The binder covers a stretch of β-sheet and its flanking loops on the PPC domain of Arabidopsis thaliana AT-hook motif nuclear-localized protein 25. All structures and binding effects described here are computed, not measured, and may be mistaken.

Target sequence: PNVLRSHVLEVTSGSDISEAVSTYATRRGCGVCIISGTGAVTNVTIRQPAAPAGGGVITLHGRFDILSLTGTALPPPAPPGAGGLTVYLAGGQGQVVGGNVAGSLIASGPVVLMAASFANAVYDRLPIEEEETPPPRTTGVQQQQPE

Starting minibinder, 94 residues: SLGLFLNIWNANDAKGMSLELIRNQVDLVEEKYEEIKKTGQKYVFVKIVIVDDKIDKKLLKELKEKLDVIYAKDLSFDEIVEKIQEIIEKKLSQ

Folding the sequences together gives this model.
């Protein structure tokens, strides 16, 4: 069954959050979705969403408080790009900066993640058990006693 | 086998997380889903935004048109996870 299980995960200061989440998913053999994160980060590399004429990878220097951290990590094998984290950070003057994590995302102090794990397993919508076992015995002949 | 391509955004700062930013993120994941479809492996594509009391009402109205929305007011984390589970199960039954 594809039952989601709740987890509270703490990423220690200095650790890369994206790497920690991916490692966790791989070692548990399950998908992990991050629903919220609290704390601060540094050395943040993101790809900002933009119109086709913009959007690129930038690195934010300094320490930023997390406003939103969400995403998914899938255990191997997974299609390239099927997972990833999105982060939005408090910038100066009340501005928000963020995007898809495209490189480092280092915890600056402990970062607490609220997460749910899920199996990336095959959903069973095919085992059509057509009750082939109900044997209406219309036969004539039973098992003979062999000798 | 059937995978799960689950994408969640938490839109808890309407002043700093404009509808345009969220809309652009949605466009990016939709492009990724088109690439995943080319691999031949089938995935259920689920897009969810979690909102709270601070969300701009115009943003909420537009998000409801494009995404599955979870209103988190007065919900525990476990209750939010249950809502996500319900959305996934509904998508699978279609």
């Amino acid at each position: 069954p594809n039952v989601l299980r709740s987890h509270v995960l703490e990423v220690t200061s200095g650790s890369d959050i994206s790497e920690a989440v991916s490692t966790y998913a791989t070692r548990r053999g399950c998908g992990v979705c991050i629903i919220s994160g609290t704390g601060a980060v540094t050395n943040v590399t993101i790809r900002q969403p933009a119109a086709p004429a913009g959007g690129g990878v930038i690195t934010l220097h300094g320490r930023f408080d997390i406003l939103s951290l969400t995403g998914t990590a899938l255990p191997p094998p997974a299609p390239p790009g099927a997972g990833g984290l999105t982060v939005y950070l408090a910038g100066g003057q009340g501005q928000v900066v963020g995007g898809n994590v495209a490189g480092s995302l280092i915890a600056s102090g402990p970062v607490v993640l609220m997460a749910a794990s899920f199996a990336n397993a095959v959903y069973d919508r095919l085992p059509i058990e057509e009750e082939e076992t109900p044997p209406p015995r219309t036969t004539g002949v039973q098992q003979q006693q062999p000798e | 086998s059937l995978g799960l391509f689950l994408n969640i955004w938490n839109a808890n700062d309407a002043k700093g997380m404009s509808l345009e930013l969220i809309r652009n993120q949605v466009d990016l994941v939709e492009e990724k889903y088109e690439e995943i479809k080319k691999t031949g492996q089938k995935y259920v594509f689920v897009k969810i935004v979690i909102v709270d009391d601070k969300i701009d009402k115009k943003l909420l109205k537009e998000l409801k048109e494009k995404l599955d929305v979870i209103y988190a007011k007065d919900l525990s984390f476990d209750e939010i996870v249950e809502k996500i589970q319900e959305i996934i199960e509904k998508k699978l039954s279609q």

Target residues are always labelled as such; all others belong to the binder. Strand 1 of the binder makes backbone hydrogen bonds to target S68, T70, T72 and N120. Helix 3 lies against target L4, I35 and M114, while helix 1 reaches target P49, P79 and Y88. Each mutant is built from, and compared with, the best design so far, called the incumbent.

## Mutant 1

L4I and F77L alter residues resting on target F118 and target S6, I35, M114 and A115, respectively; K32Q replaces a lysine grazing target G81. Predicted binding is essentially unchanged, and the starting design stays. I4 keeps its packing but loses a backbone hydrogen bond, and the smaller L77 gives up target I35 and A115. Contacts gained elsewhere may compensate.

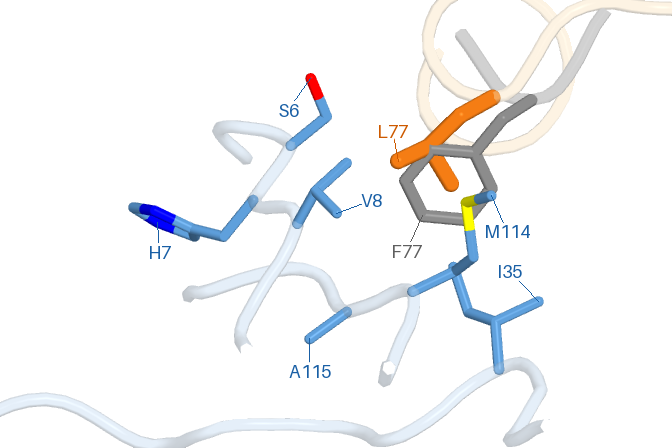
F77L beside target S6, I35, M114 and A115, with the old side chain gray, the new one orange and target residues blue. The close-ups each come from a single predicted structure, whose polar contacts are dashed; the text goes by what most predictions agree on, which may be fewer bonds.

## Mutant 2

W9F and Q25Y change residues that both brush target T86. The mutant is about as likely to bind, by the model, and is not kept. The pose shifts and both new rings meet target Y88, while L21 leaves it and L4 leaves target F118, suggesting an even trade.

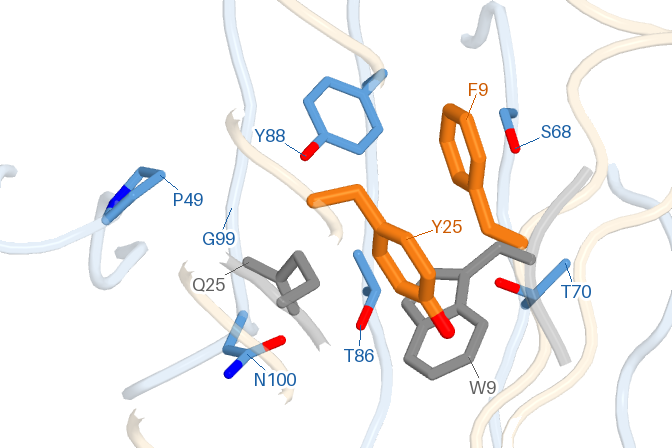
Q25Y and W9F with target T70, T86 and Y88.

## Mutant 3

K47A in strand 2 and E82D in helix 3 affect residues without lasting target contact. Binding is predicted to hold level, so the incumbent remains. Neither replacement engages the target, which probably explains the indifference.

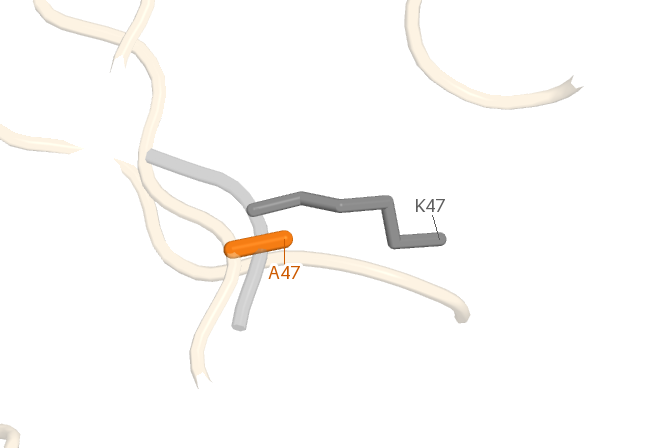
K47A, with no target residue near enough to draw.

## Mutant 4

I8V shortens a strand residue lying on target C33, and Q25L replaces a glutamine skimming target P49 and T86. The pair is predicted to weaken binding and is dropped. V8 adds target I35 and L25 settles against target P49 and T86, but I84 loses target I35 and F77 loses target S6. A disturbed helix 3 may outweigh the local gains.

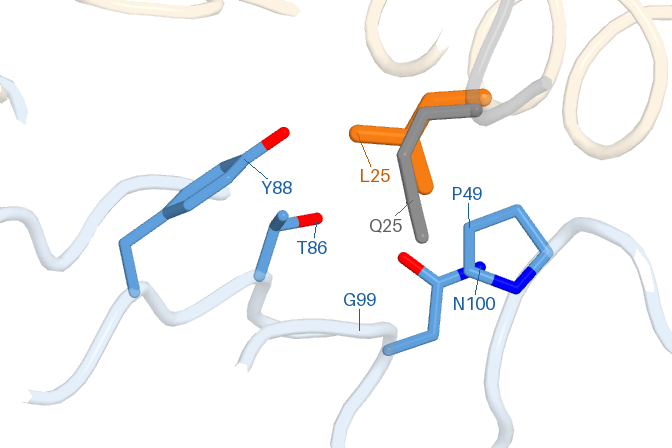
Q25L among target P49, T86, Y88 and N100.

## Mutant 5

L2D and K32R change residues lightly touching target V122 and G81, respectively, and L4D replaces the leucine on target F118. This mutant is predicted to bind worse and is discarded. D4 hydrogen-bonds to target N2 and N120, and R32 to the backbone of target G81. Such polar bonds compete with water and may not repay the lost nonpolar packing.

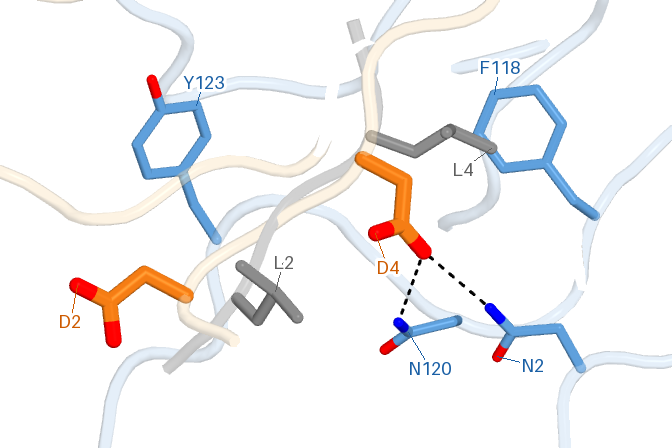
L4D and L2D near target N2, F118, N120 and Y123.

## Mutant 6

L28Y enlarges a helix 1 residue that just reaches target N100. Q85S shortens a helix 3 glutamine hydrogen-bonded to the backbone of target N2 and L4. Together they are predicted to strengthen binding, and both are carried forward. Y28 now rests on target N100 and E89 on target V3, while S85 gives up the glutamine's bonds. The broad tyrosine ring plausibly helps, but neither mutation is tested alone.

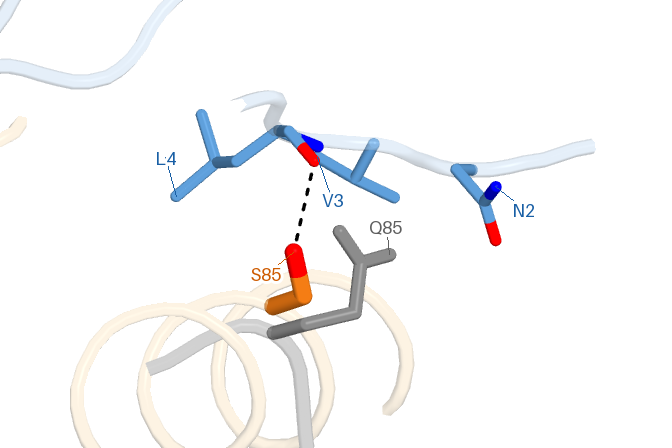
Q85S beside target N2, V3 and L4.

## Mutant 7

I8M replaces the isoleucine on target C33, D78Y the aspartate hydrogen-bonded to target S6, and E89A the glutamate against target V3. By the model, the result is far less likely to bind, and mutant 6 stands. No reliable pose emerges, so contacts cannot explain the drop. Losing a strand-favoring branched residue or crowding a polar site could contribute.

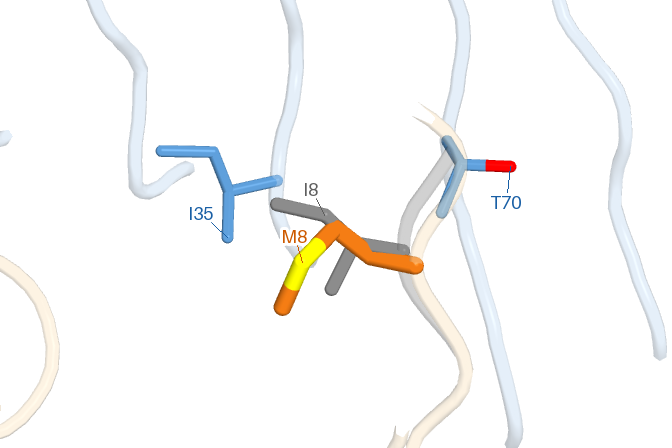
I8M near target I35 and T70, with the old binder overlaid on the new pose.

## Mutant 8

N10L replaces a strand asparagine that hydrogen-bonds to the backbone of target I35 and, through its own backbone, to target S68. K64E lies off the interface in helix 2. Predicted binding weakens, and neither is retained. The pose shifts, the L10 backbone bonds to target Y88, and I8 loses its backbone bond to target T70. Disrupted strand pairing is a possible cause.

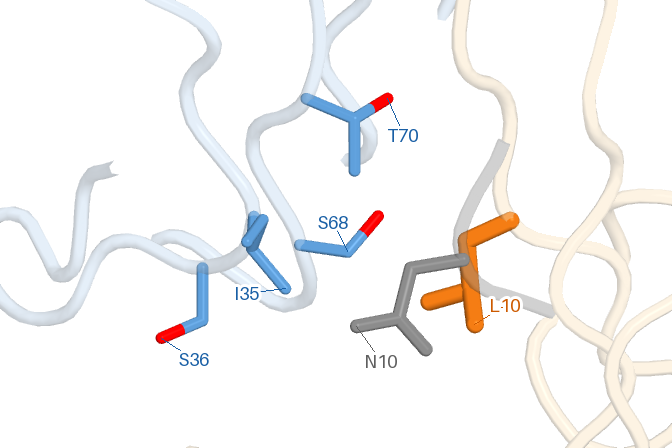
N10L with target I35, S36, S68 and T70.

## Mutant 9

M17I changes a loop residue lying on target Y88, and K54N a loop residue with no persistent contact. The mutant is predicted to bind better and becomes the incumbent. I17 spans target L67, S68 and Y88, while W9 gains target T86 and Y28 gains target R47. Because N54 stays off the interface, the compact, branched isoleucine is the likelier contributor, although its effect is not isolated.

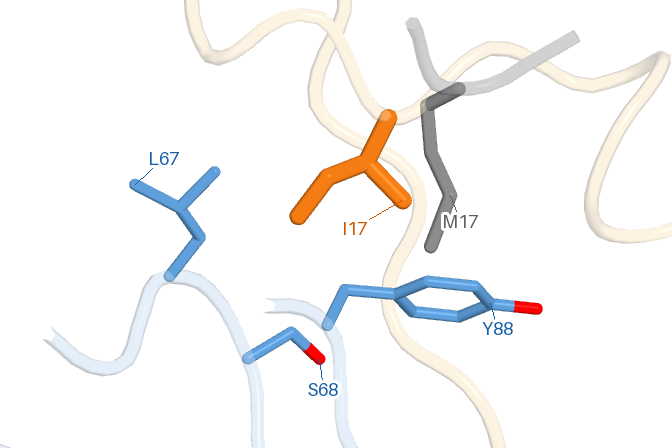
M17I beside target L67, S68 and Y88.

## Mutant 10

F77M replaces the ring against target S6, I35, M114 and A115, and L92W enlarges an unengaged helix 3 residue. The model finds little difference in binding, and mutant 9 remains. M77 keeps the nonpolar partners but not target S6, and W92 reaches target N2 and A121. Methionine appears to be an adequate hydrophobic substitute here.

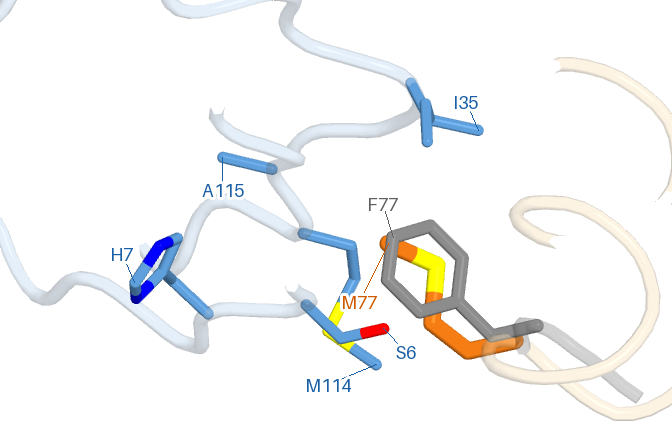
F77M among target S6, I35, M114 and A115.

## Mutant 11

L4Y and L6Q replace strand 1 leucines, the first now grazing target L74 and the second resting on target C33. They are predicted to weaken binding greatly and are rejected. Y4 engages target Q143, and Q6 retains the leucine's contacts, but W9 loses target T86 and I17 loses target L67 and S68. A polar amide may suit the nonpolar surface poorly, though the tyrosine could also be responsible.

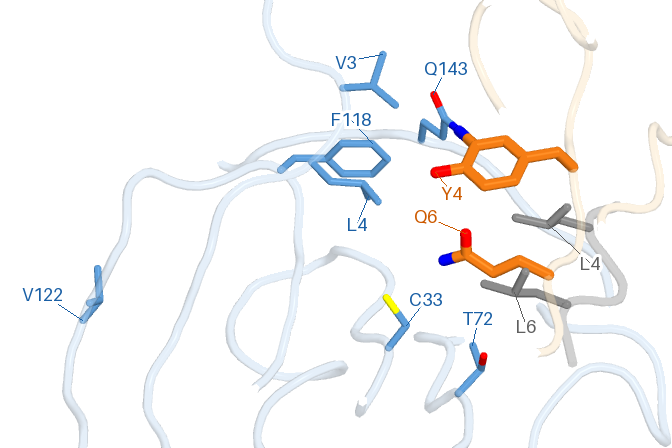
L6Q and L4Y with target C33, T72, F118 and Q143.

## Mutant 12

Y28A removes the ring on target R47 and N100, Y43V removes the ring on target P79, and F77Y adds a hydroxyl to the one on target I35 and M114. Binding becomes less likely, by the model, so the incumbent holds. Y77 keeps its packing and hydrogen-bonds to the backbone of target A115, but A28 and V43 fall out of contact. The lost aromatic surface probably outweighs the added bond.

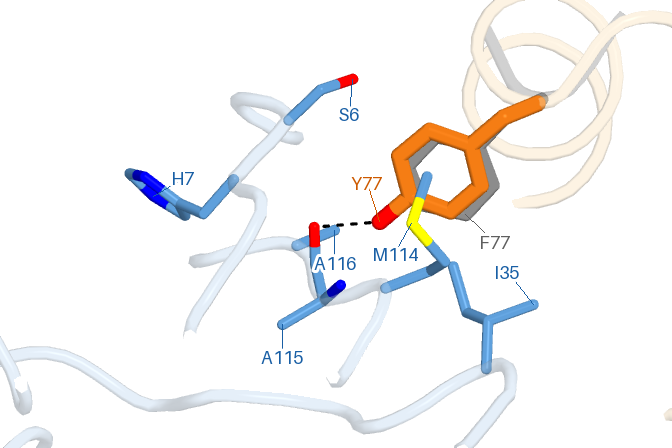
F77Y with target S6, I35, M114 and A115.

## Mutant 13

L2K alters a loop residue with no stable partner, and W9L replaces the tryptophan on target T86. The prediction is for worse binding, and both are set aside. K2 only brushes target A121, L9 makes no lasting contact, and I8 loses its backbone bond to target T70. Leucine may lack the reach of an aromatic side chain at position 9.

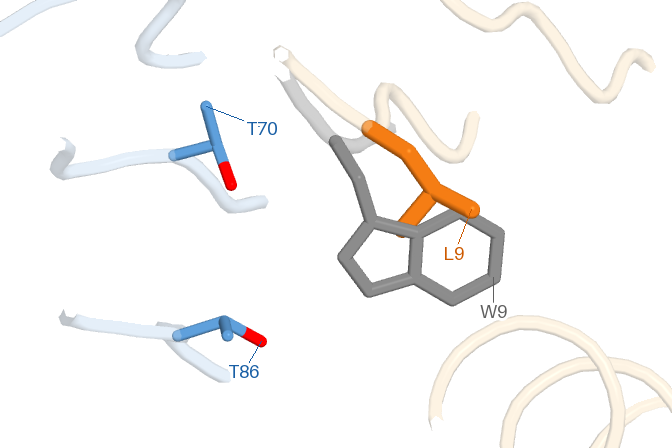
W9L near target T70 and T86.

## Mutant 14

N10L again replaces the asparagine bonded to the backbone of target I35. It comes with N24H and I36L, at helix 1 positions that skim target P49 and A50, and target P80, respectively. This combination is more likely to bind, by the model, and becomes the incumbent. L10 lies against target S68, H24 against target P49 and A50, and L36 against target P79. Closer packing on these proline-containing loops may explain the gain. Given mutant 8, N10L either depends on context or is offset by its companions.

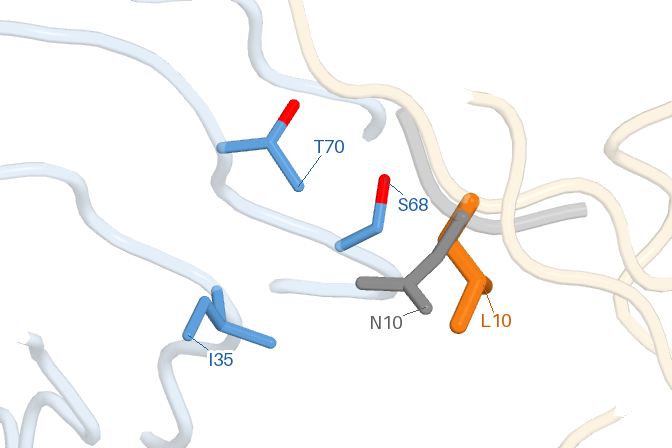
N10L beside target I35, S68 and T70.

## Mutant 15

Y28I replaces the tyrosine that covers target N100 and now hydrogen-bonds to target R47; E89K changes a glutamate grazing target P1. Predicted binding hardly moves, and mutant 14 stays. I28 loses target R47, whereas K89 bonds to the backbone of target P1 and lies along target V3. The gain at one edge may balance the loss at another.

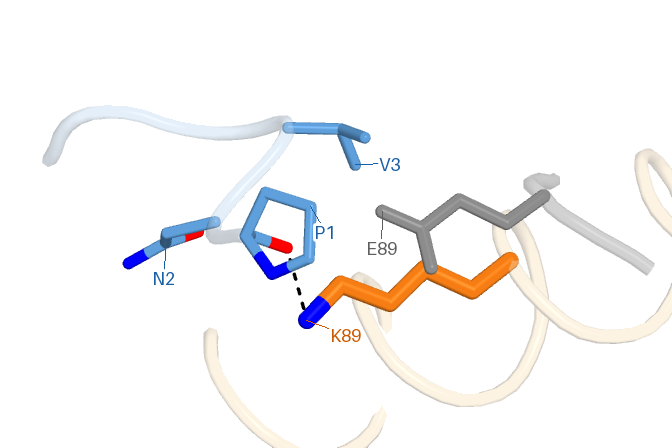
E89K with target P1, N2 and V3.

## Mutant 16

L2S replaces a leucine in slight contact with target V122, and F5V shrinks the residue on target A82. The mutant is predicted to bind about equally well and is not adopted. S2 has no regular partner, but V5 still meets target A82, suggesting that this small contact needs no ring.

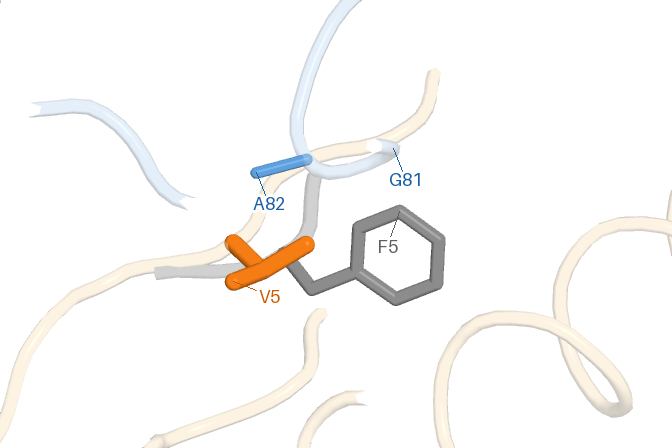
F5V beside target G81 and A82.

## Mutant 17

I17M and H24N restore starting residues where isoleucine touches target L67 and Y88 and histidine touches target P49 and A50. The mutant is predicted to bind far worse, leaving the incumbent in place. Its pose is too uncertain to assign contacts. At least one of these positions seems important in this background, since earlier incumbents dock with both M17 and N24.

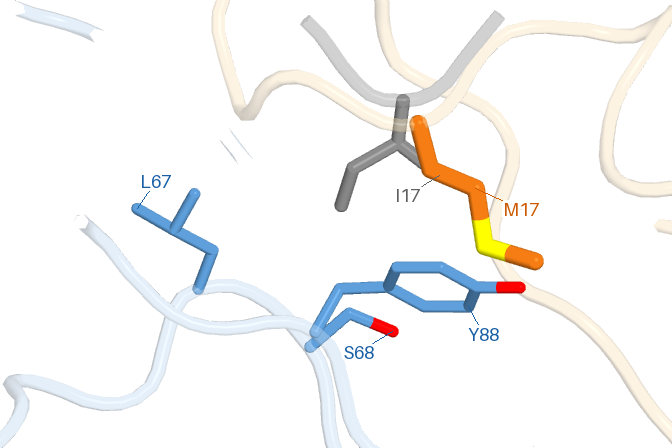
I17M with target L67, S68 and Y88.

## What the predictions favor

The best design overall is mutant 14, which carries N10L, M17I, N24H, L28Y, I36L, K54N and Q85S and is predicted to bind far better than the start.

Final sequence: SLGLFLNIWLANDAKGISLELIRHQVDYVEEKYEELKKTGQKYVFVKIVIVDDNIDKKLLKELKEKLDVIYAKDLSFDEIVEKISEIIEKKLSQ

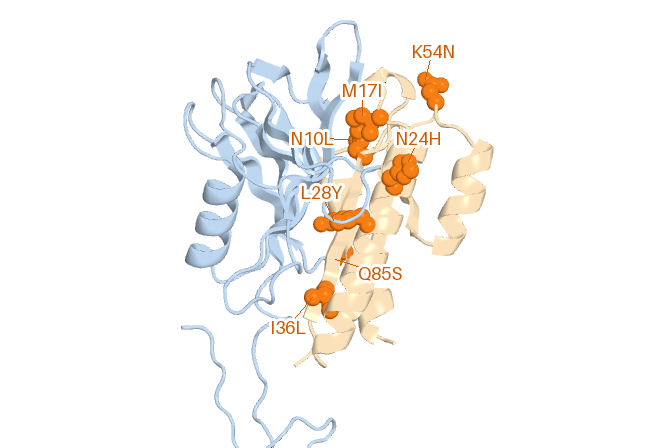
The final complex, with the target pale blue, the binder pale orange and side chains that differ from the start as orange spheres.

The predictions favor a strand whose backbone bonds to target T70 and T72, with nonpolar side chains at binder positions 4, 6 and 8 covering target C33 and F118. An aromatic residue suits position 9, near target T86 and Y88, whereas valine appears sufficient at position 5.

Beside the strand, the favored set is I17 on target L67 and Y88, H24 on target P49 and A50, Y28 on target R47 and N100, and L36 and Y43 on target P79. On helix 3, hydrophobic residues at positions 77, 81 and 84 cover target L4, I35 and M114, while D78 hydrogen-bonds to target S6. Position 77 appears to accept phenylalanine, leucine or methionine.

The predictions disfavor combinations that put polar or charged groups at positions 4 and 6, alter I8, remove the ring at 9, strip the rings from both 28 and 43, or revert 17 and 24 together. Because every mutant combines mutations, these position-level preferences remain inferences. Overall, predicted binding is best served by preserving the strand pairing and extending close packing onto the neighboring loops, without sacrificing that packing for extra hydrogen bonds.